Substitutions in an antibody Fv against a cupin domain-containing protein from Caldilineae

The target is a cupin domain-containing protein from Caldilineae, whose residues are written below without a prefix.
Target sequence: MKVFPLSERVDRTGEVALGPDESGTLTTYLIYGKLAPGETGRRLRPGEGREEILFVIEGTVRLEGAGRSDITCHSGWAVALPEGSDLWLSNLTSRPAQYVIAGGFTEPARFLQELQREARREQLQRES
The starting antibody Fv has a heavy chain (prefix H:) and a light chain (prefix L:), each numbered sequentially from its first residue.
Starting sequence: VH: EVQLVESGGGLVQPGRSLRLSCAASGFFVYSSDMHWVRQAPGKGLEWVSGIDWNRDDKGYADSVKGRFTISRDNAKNSLYLQMNSLRAEDTALYYCAKLINSVEPGANPLDVWGQGTMVTVSS VL: DIQMTQSPSSVSASVGDRVTITCRATQGIEKDLAWYQQKPGKAPKLLIYAASSLESGVPSRFSGSGSGTDFTLTISSLQPEDFATYYCQQNYSEPWTFGGGTKVEIK

Predicted starting complex, target first:
């Protein structure tokens, strides 16, 4: 069992992502983020085939999107970010904010079916 | 095992377009940072483009920006490079490569490479 | 953009020799540097990542050192299979960039 000290690995973007490549999980990933006081314009956009939930560990963040009312998310609160979400995260307070994003892949079954088709094609080629 | 197989190279005239494909097996493209690296005949390695697994952020070398587009199809476990407005200078062997994604600083090298597909741009 | 200057461009050496290749970045890149070996007609093979970490399966005669702007690849006792071209590469900032390569040849 591996332990990942994500809070000590935040890079210049203000985030660090633990993905399946390193974690060994197939369908889930985790992002840890820090947002400095007054920081604006951090984009939150789950990639294609992904959905996310943001949870605020400490501080307060604001989420903004085109054509939407702003949302404020306090410590201990969560916001769902379904596939297709495209928002901006800000910390308009004088204290640092920290959050996690729990994410998942929305179509793992279709992907597994494609791998099975490919394996069957290779077997038929070997038998011919 | 982990394998990358490029295809779609060929001889094309300047100004034309070509689409390269990279089929992955033994790992999932949807969870990996993927890159294209090229090598002109007799020359060194040049990074062309990359796409991150997490947010699909795309990067391009200045020499190809605006002309090339990286993309992936997670259902087909494949990576693509659409190359438009090709120039003689784009003539190269194009490699598909996978990056190790690690939270440790500097531990994100290109660890798996395909054999490459040759693109020749000539009139 | 960060440019990587690799030297020498070539070296002639005998089996058993110690070979040192250097790589210099135009800006500080911490330890975000990898070394690759490429033989003719083959794809590059990762040797070293994070400046000094040896990739699994790579012989211990290869070692890397450095941080910031100056980096070194050392082959402590050159073997016949080590005649190849070697590249450094920074992964600190996009665009990622490679050094120009160092060809290691039989003397």
């Amino acid at each position: 069992m591996k332990v990942f000290p994500l809070s000590e690995r935040v890079d210049r973007t203000g985030e660090v992502a633990l993905g399946p490549d390193e974690s060994g999980t197939l369908t889930t990933y985790l992002i840890y983020g820090k947002l400095a006081p007054g920081e604006t314009g951090r984009r939150l956009r789950p990639g294609e085939g992904r959905e996310e939930i943001l949870f605020v560990i400490e501080g307060t963040v604001r989420l903004e999107g085109a054509g939407r009312s702003d949302i404020t998310c306090h410590s201990g609160w969560a916001v769902a970010l379904p596939e297709g979400s495209d928002l901006w995260l800000s910390n308009l307070t004088s204290r640092p904010a920290q959050y996690v994003i729990a994410g998942g892949f929305t179509e793992p079954a279709r992907f597994l079916q494609e791998l099975q088709r490919e394996a069957r094609r290779e077997q038929l080629q070997r038998e011919s | 095992e982990v394998q990358l197989v490029e295809s779609g190279g060929g001889l094309v005239q300047p100004g034309r377009s070509l689409r390269l494909s990279c089929a992955a097996s033994g790992f999932f493209v949807y969870s990996s940072d993927m890159h294209w690296v090229r090598q002109a005949p007799g020359k060194g390695l040049e990074w062309v483009s990359g796409i991150d697994w997490n947010r699909d952020d795309k990067g391009y070398a200045d020499s190809v920006k605006g002309r090339f587009t990286i993309s992936r199809d997670n259902a087909k476990n494949s990576l693509y490079l659409q190359m438009n407005s090709l120039r003689a200078e784009d003539t190269a062997l194009y490699y598909c490569a996978k990056l190790i994604n690690s939270v440790e600083p500097g531990a994100n090298p290109l660890d798996v490479w395909g054999q490459g597909t040759m693109v020749t741009v000539s009139s | 953009d960060i440019q990587m200057t690799q030297s020498p461009s070539s070296v002639s050496a005998s089996v058993g020799d110690r070979v040192t290749i250097t790589c210099r970045a135009t800006q500080g890149i911490e330890k975000d540097l990898a070394w690759y070996q490429q033989k003719p007609g083959k794809a590059p093979k990762l040797l070293i990542y994070a400046a000094s970490s040896l990739e699994s399966g790579v012989p211990s005669r290869f070692s890397g050192s450095g941080s910031g702007t100056d980096f070194t690849l050392t082959i402590s006792s050159l073997q016949p299979e080590d005649f190849a071209t070697y590249y450094c590469q920074q992964n600190y900032s996009e665009p990622w960039t490679f050094g120009g390569g160092t060809k290691v040849e039989i003397k």
The structures and the outcomes below are all computed: each change in binding is a model's estimate, and none was measured in the laboratory.

The first step makes two substitutions, H:W53Y in CDR-H2 and H:E104Y in CDR-H3. In the parent, H:W53 packs against A17, L18, G19, P20 and Y29, and its backbone hydrogen-bonds to R50; H:E104 forms a salt bridge with R9. The pair is strongly disfavored by the calculation, and the starting design remains the parent. The new side chains have no reliable modelled position. One plausible reason is that tyrosine at H:104 lacks the negative charge that pairs with R9.

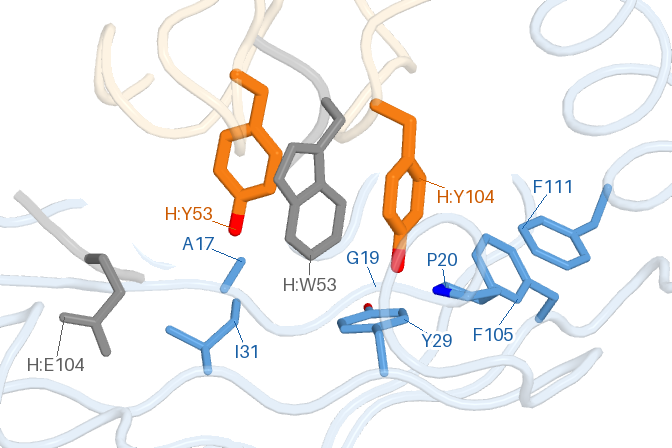
Close-up of H:W53Y and H:E104Y, with the old side chains gray, the new ones orange and target residues A17, G19, P20, Y29, I31, F105 and F111 blue. Throughout, dashed lines are the polar contacts of just the one model drawn; the text counts only contacts that most of the models share.

The second step combines H:Y30R in CDR-H1 with H:K98G and H:S102R in CDR-H3. H:Y30 packs on F105 and F111, its side chain hydrogen-bonds to the L26 backbone, and its own backbone bonds to R50. H:K98 forms a salt bridge with D21, and H:S102 hydrogen-bonds to E22. The calculation disfavors this set by a wide margin, so the parent is unchanged. No dependable placement emerges for the three new residues, but an arginine at H:30 probably suffers from its like charge near R50.

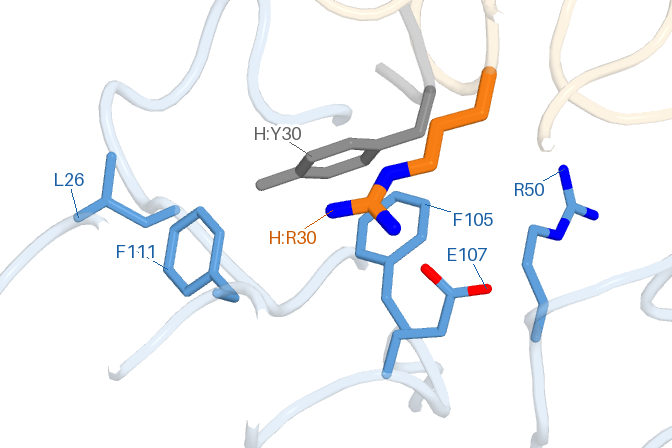
Close-up of H:Y30R with target residues L26, R50, F105, E107 and F111.

Next come H:W53L and H:N54K in CDR-H2, together with H:E104Q in CDR-H3. H:W53 and H:E104 hold the contacts already described, while H:N54 packs on I31. This step too is strongly disfavored by the calculation and is not carried forward. The new contacts cannot be read with any confidence. Lysine at H:54 may be part of the problem, since it sets a charged group where the neighbor is the greasy I31.

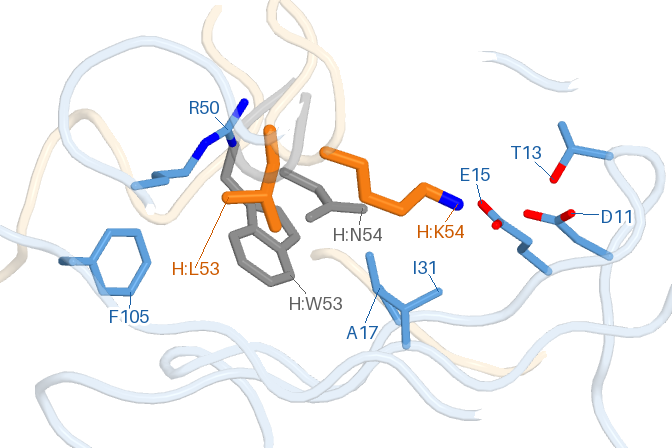
Close-up of H:W53L and H:N54K with target residues D11, T13, E15, A17, I31, R50 and F105.

The fourth step changes two CDR-H3 residues with only slight contacts: H:L99E, near D21, and H:P105S, near R9. The result is strongly disfavored by the calculation, and the parent stays in place. The model settles on no clear position for either new residue. Glutamate at H:99 would bring a negative charge toward the acidic D21, which could account for some of the loss.

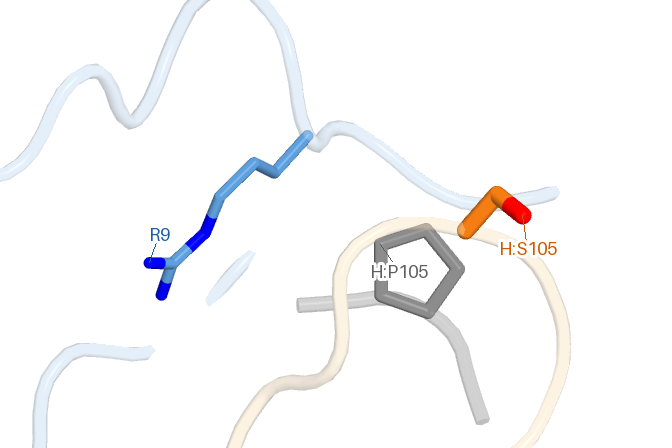
Close-up of H:P105S with target residue R9.

H:Y30R returns in the fifth step, now with H:L99I and H:N101D in CDR-H3. H:Y30 has its packing and hydrogen bonds as before, H:L99 only grazes D21, and the backbone of H:N101 hydrogen-bonds to D21. The trio is disfavored by the calculation, plainly though not by the widest margin, and the parent is kept. The modelled contacts are again too uncertain to use. Aspartate at H:101 adds a negative charge beside D21, a likely source of repulsion.

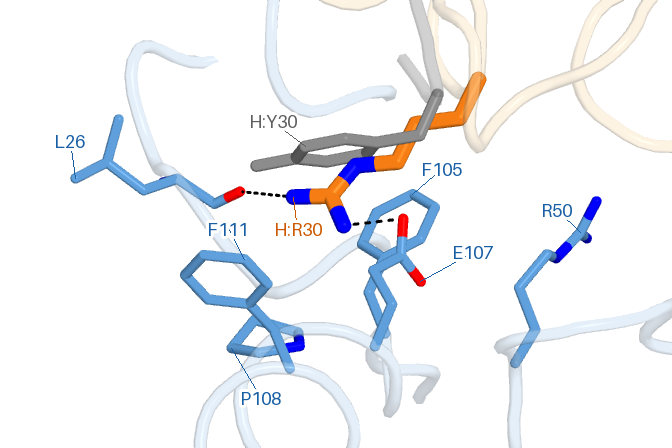
Close-up of H:Y30R with target residues L26, R50, F105, E107, P108 and F111.

The sixth step pairs H:S31P in CDR-H1 with H:R55M in CDR-H2. H:S31 packs on P20, while H:R55 forms salt bridges with E15 and E52 and its backbone hydrogen-bonds to R45. The calculation strongly disfavors the pair, and neither substitution is retained. The altered side chains are not placed reliably. Methionine is uncharged, so it cannot replace the salt bridges to the two glutamates, which probably matters here.

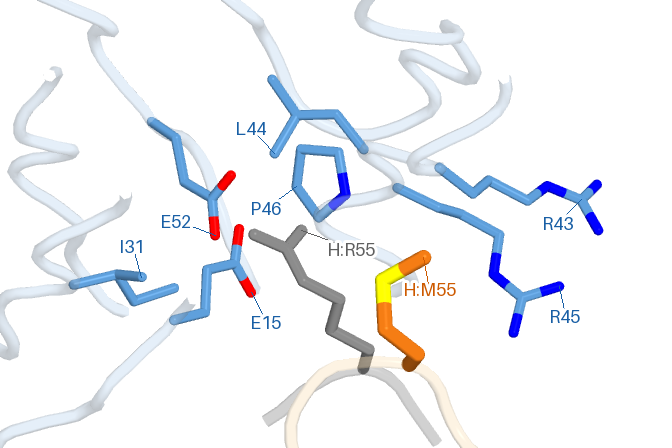
Close-up of H:R55M with target residues E15, I31, R43, L44, R45, P46 and E52.

In the seventh step H:F28Y, in CDR-H1, is joined by H:N101E in CDR-H3. H:F28 packs on L115, and the backbone of H:N101 bonds to D21. Together they are strongly disfavored by the calculation, leaving the parent as it was. No trustworthy contacts are available for the new pair. As with aspartate at this position, glutamate at H:101 would place like charge near D21, and that may contribute.

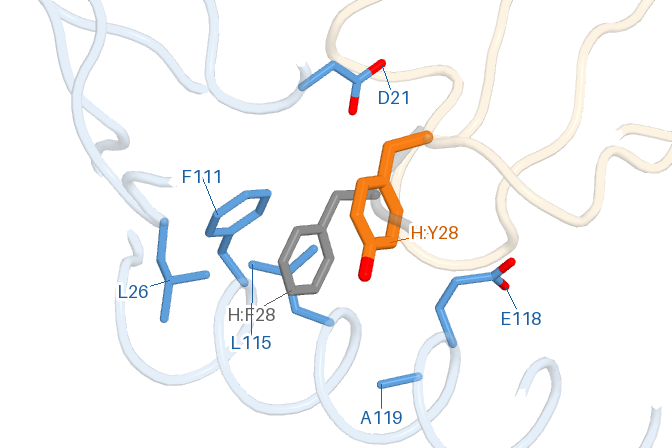
Close-up of H:F28Y with target residues D21, L26, F111, L115, E118 and A119.

The eighth step tries H:R55Y in CDR-H2 and H:S102L in CDR-H3. At stake are the salt bridges from H:R55 to E15 and E52 and the hydrogen bond from H:S102 to E22. The outcome is disfavored by the calculation, and the parent stands. The model does not fix where the new side chains sit. Both replacements remove groups suited to acidic neighbors, one a positive charge and the other a hydroxyl, which offers a reasonable explanation.

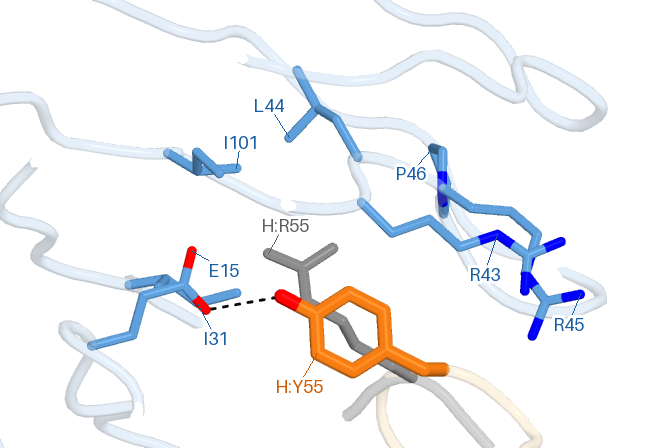
Close-up of H:R55Y with target residues E15, I31, R43, L44, R45, P46 and I101.

The ninth step consists of H:N54L in CDR-H2 and H:P109R in CDR-H3. H:N54 packs on I31, whereas H:P109 has no steady contact with the target. This pair is favored by the calculation and becomes the new parent. H:L54 now packs on both Y29 and I31, and its backbone hydrogen-bonds to R50; H:R109 still touches nothing steadily. Leucine's nonpolar side chain probably suits this patch better than asparagine's polar one, although the two substitutions were not separated.

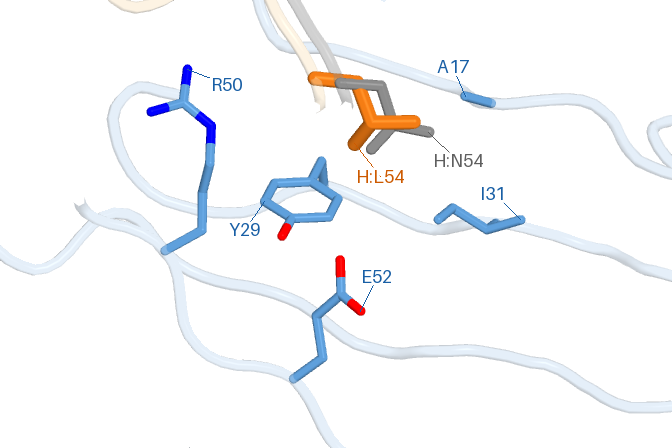
Close-up of H:N54L with target residues A17, Y29, I31, R50 and E52.

The tenth step adds H:D56T in CDR-H2, H:A107S in CDR-H3 and L:K31E in CDR-L1. H:D56 lies close to E48, which carries the same negative charge; the other two residues make no steady contact. The set is favored by the calculation, and all three substitutions are carried forward. H:T56 packs on G47, E48 and R50, and its side chain hydrogen-bonds to the E48 backbone, while H:S31 no longer packs on P20. Relief of the charge clash at H:56 is the likeliest reason the contacts suggest, but no step isolates it.

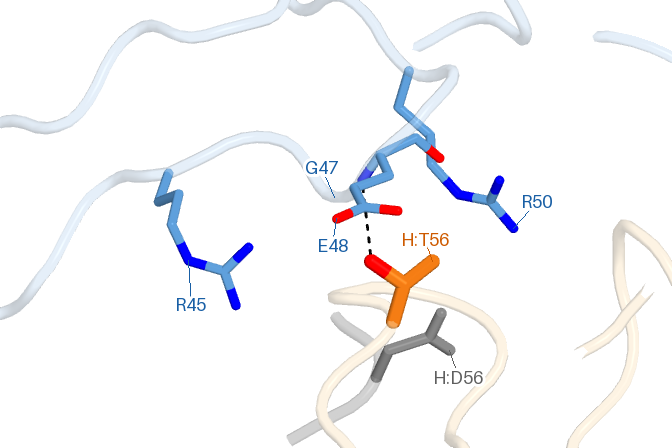
Close-up of H:D56T with target residues R45, G47, E48 and R50.

The eleventh step alters H:S31D in CDR-H1 and L:Y92W in CDR-L3. In the current parent H:S31 packs on F105, and L:Y92 packs on R12 and bonds to it through its backbone. The calculation strongly disfavors the change, so the parent holds. The whole pose shifts: H:D31 lies only loosely near R45 and R50, L:W92 meets R121 instead of R12, and L:E30 loses its salt bridge with R12. The lost contacts fit the result, but cannot show which substitution moved the pose.

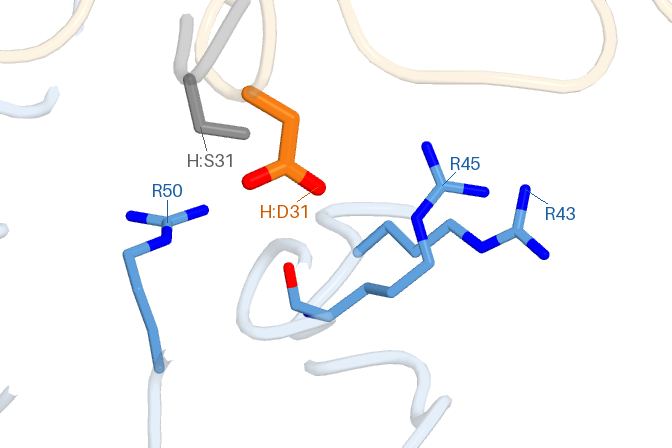
Close-up of H:S31D, with the old binder laid onto the new pose, and target residues R43, R45 and R50.

The next step brings H:G26E in CDR-H1 and H:L54V in CDR-H2. H:G26 has no steady contact, and H:L54 packs on Y29 and I31. The pair is strongly disfavored by the calculation and is dropped. The pose moves again; H:E26 ends up close to the like-charged E118, and H:V54 packs on A17 and I31 but not Y29. Repulsion between the two glutamates is a likely cost, perhaps alongside valine's smaller size.

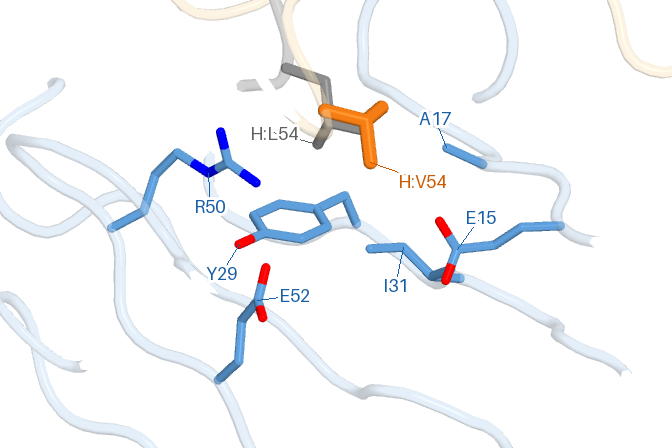
Close-up of H:L54V with target residues E15, A17, Y29, I31, R50 and E52.

Three substitutions follow: H:L54Y in CDR-H2, with H:K98Y and H:S102K in CDR-H3. They replace the packing on Y29 and I31, the salt bridge with D21 and the hydrogen bond to E22. This combination is strongly disfavored by the calculation, and the parent does not change. Its new contacts are left unresolved. Tyrosine at H:98 has no positive charge to offer D21, a probable part of the penalty.

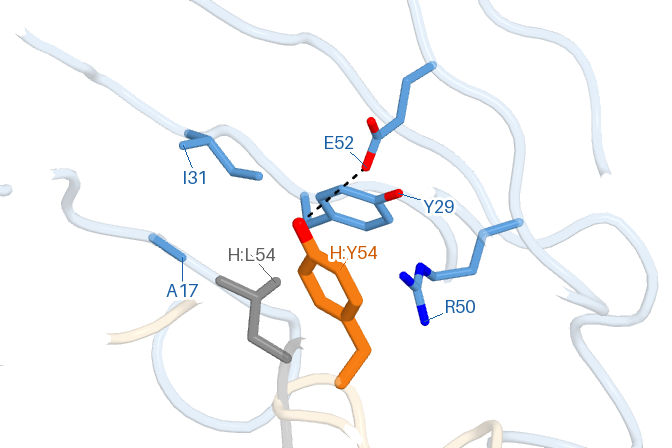
Close-up of H:L54Y with target residues A17, Y29, I31, R50 and E52.

The following step changes two CDR-H1 aromatics, H:F28K and H:Y30T. H:F28 packs on L115; H:Y30 packs on F105 and E107, its side chain hydrogen-bonds to the G49 backbone, and its backbone bonds to R50. The calculation strongly disfavors the pair, which is set aside. H:K28 has only a faint contact with E107, and H:T30 only light ones with E48, R50 and F105. Loss of two large aromatic surfaces probably explains much of this.

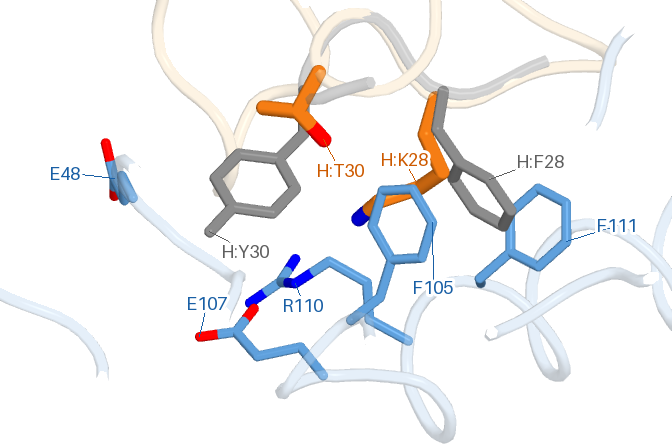
Close-up of H:F28K and H:Y30T, with the old binder laid onto the new pose, and target residues E48, F105, E107, R110 and F111.

H:D33S in CDR-H1 and L:E30D in CDR-L1 make up the next step. H:D33 has no steady contact, while L:E30 forms a salt bridge with R12. The two are favored by the calculation and together give a new parent. H:S33 still has no steady contact, and L:D30 only just reaches R12; elsewhere, H:Y30 gains packing on G49. Since a salt bridge is lost, the contacts do not clearly explain the gain.

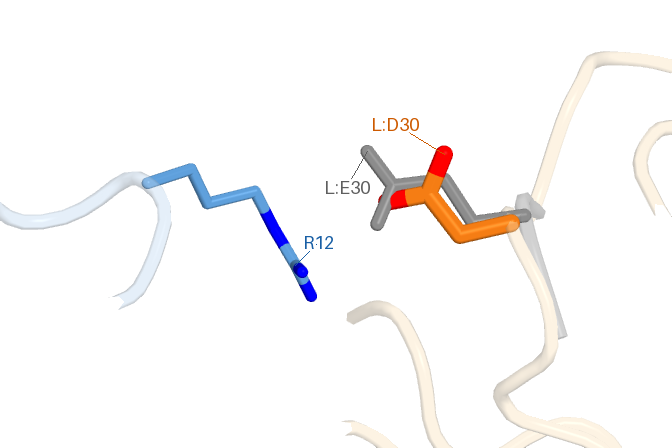
Close-up of L:E30D with target residue R12.

The next step returns to CDR-H2 with H:L54I and H:R55L. H:L54 packs on Y29 and I31; H:R55 packs on R45, hydrogen-bonds to its backbone and forms a salt bridge with E52. The outcome is strongly disfavored by the calculation, and the parent is retained. H:I54 keeps the contacts of leucine, but H:L55 has no steady contact at all. The missing positive charge opposite E52 is the likelier cause, though the two changes were made together.

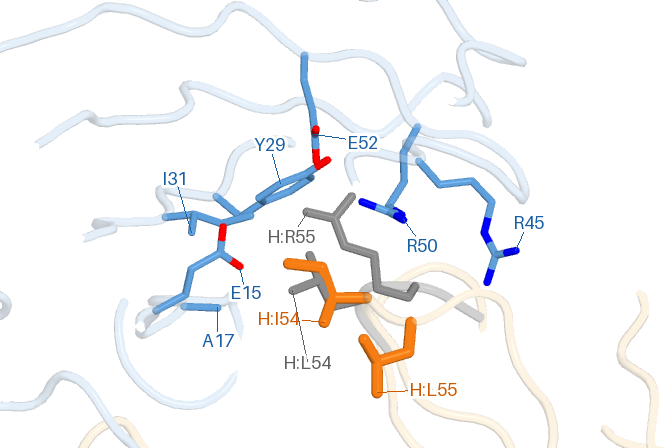
Close-up of H:L54I and H:R55L with target residues E15, A17, Y29, I31, R45, R50 and E52.

The last step revisits H:W53Y in CDR-H2 and L:Y92W in CDR-L3. H:W53 packs on A17, L18, G19, P20 and Y29, with a backbone bond to R50, and L:Y92 meets R12. The calculation disfavors the pair, and the parent remains. H:Y53 packs on G19, P20 and F105 but loses A17, L18, Y29 and the R50 bond, whereas L:W92 keeps its contacts with R12. Tyrosine's smaller aromatic surface may be what falls short.

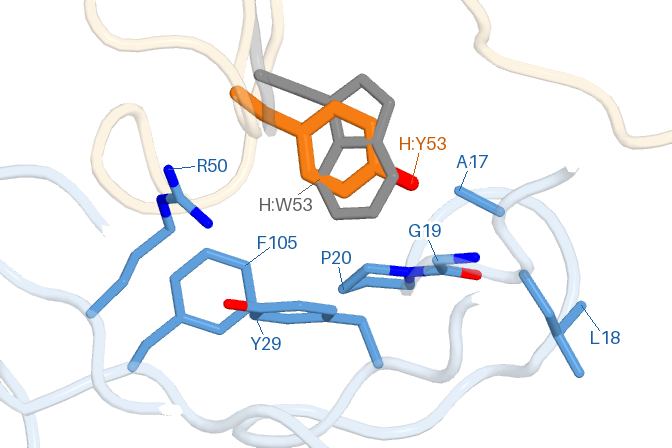
Close-up of H:W53Y with target residues A17, L18, G19, P20, Y29, R50 and F105.

The best design overall is the parent formed by H:D33S and L:E30D, which also carries H:N54L, H:P109R, H:D56T, H:A107S and L:K31E. It is strongly favored over the starting design by the calculation.
Final sequence: VH: EVQLVESGGGLVQPGRSLRLSCAASGFFVYSSSMHWVRQAPGKGLEWVSGIDWLRTDKGYADSVKGRFTISRDNAKNSLYLQMNSLRAEDTALYYCAKLINSVEPGSNRLDVWGQGTMVTVSS VL: DIQMTQSPSSVSASVGDRVTITCRATQGIDEDLAWYQQKPGKAPKLLIYAASSLESGVPSRFSGSGSGTDFTLTISSLQPEDFATYYCQQNYSEPWTFGGGTKVEIK

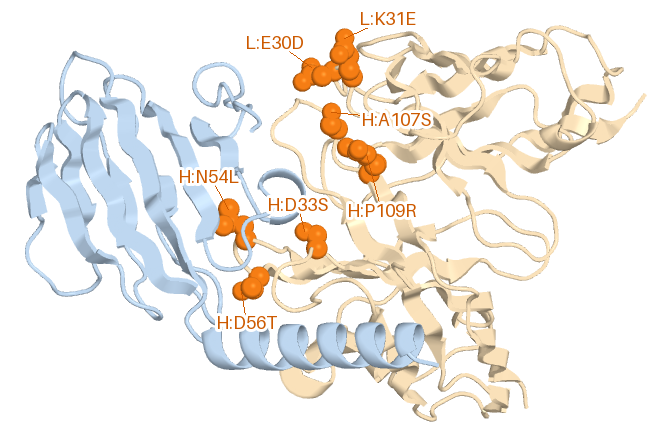
The whole final complex, with the target pale blue, the binder pale orange and the side chains that differ from the start shown as orange spheres.

The predictions favor a binder that meets this target mainly through its heavy chain. Large aromatic residues suit H:28, H:30 and H:53, where they face F105, F111, L115 and the A17 to P20 stretch; smaller or charged replacements appear only in disfavored steps. At H:54 a nonpolar side chain fits Y29 and I31, and leucine is the one found in the favored designs. H:55 calls for a positive charge near E52, since methionine, tyrosine and leucine all fare poorly there. At H:56 a small, uncharged, polar residue looks better than an acid beside E48.

In CDR-H3, the predictions favor keeping a positive charge at H:98 for D21, a small polar residue at H:102 for E22, and a negative charge at H:104 for R9. Added acid at H:99 or H:101, near D21, is best avoided, as is arginine at H:30, near R50. On the light chain, L:Y92 is the safer choice against R12, although tryptophan can keep that contact. Every step changed at least two residues, so these lessons describe patterns across combinations, not the proven effect of any single side chain.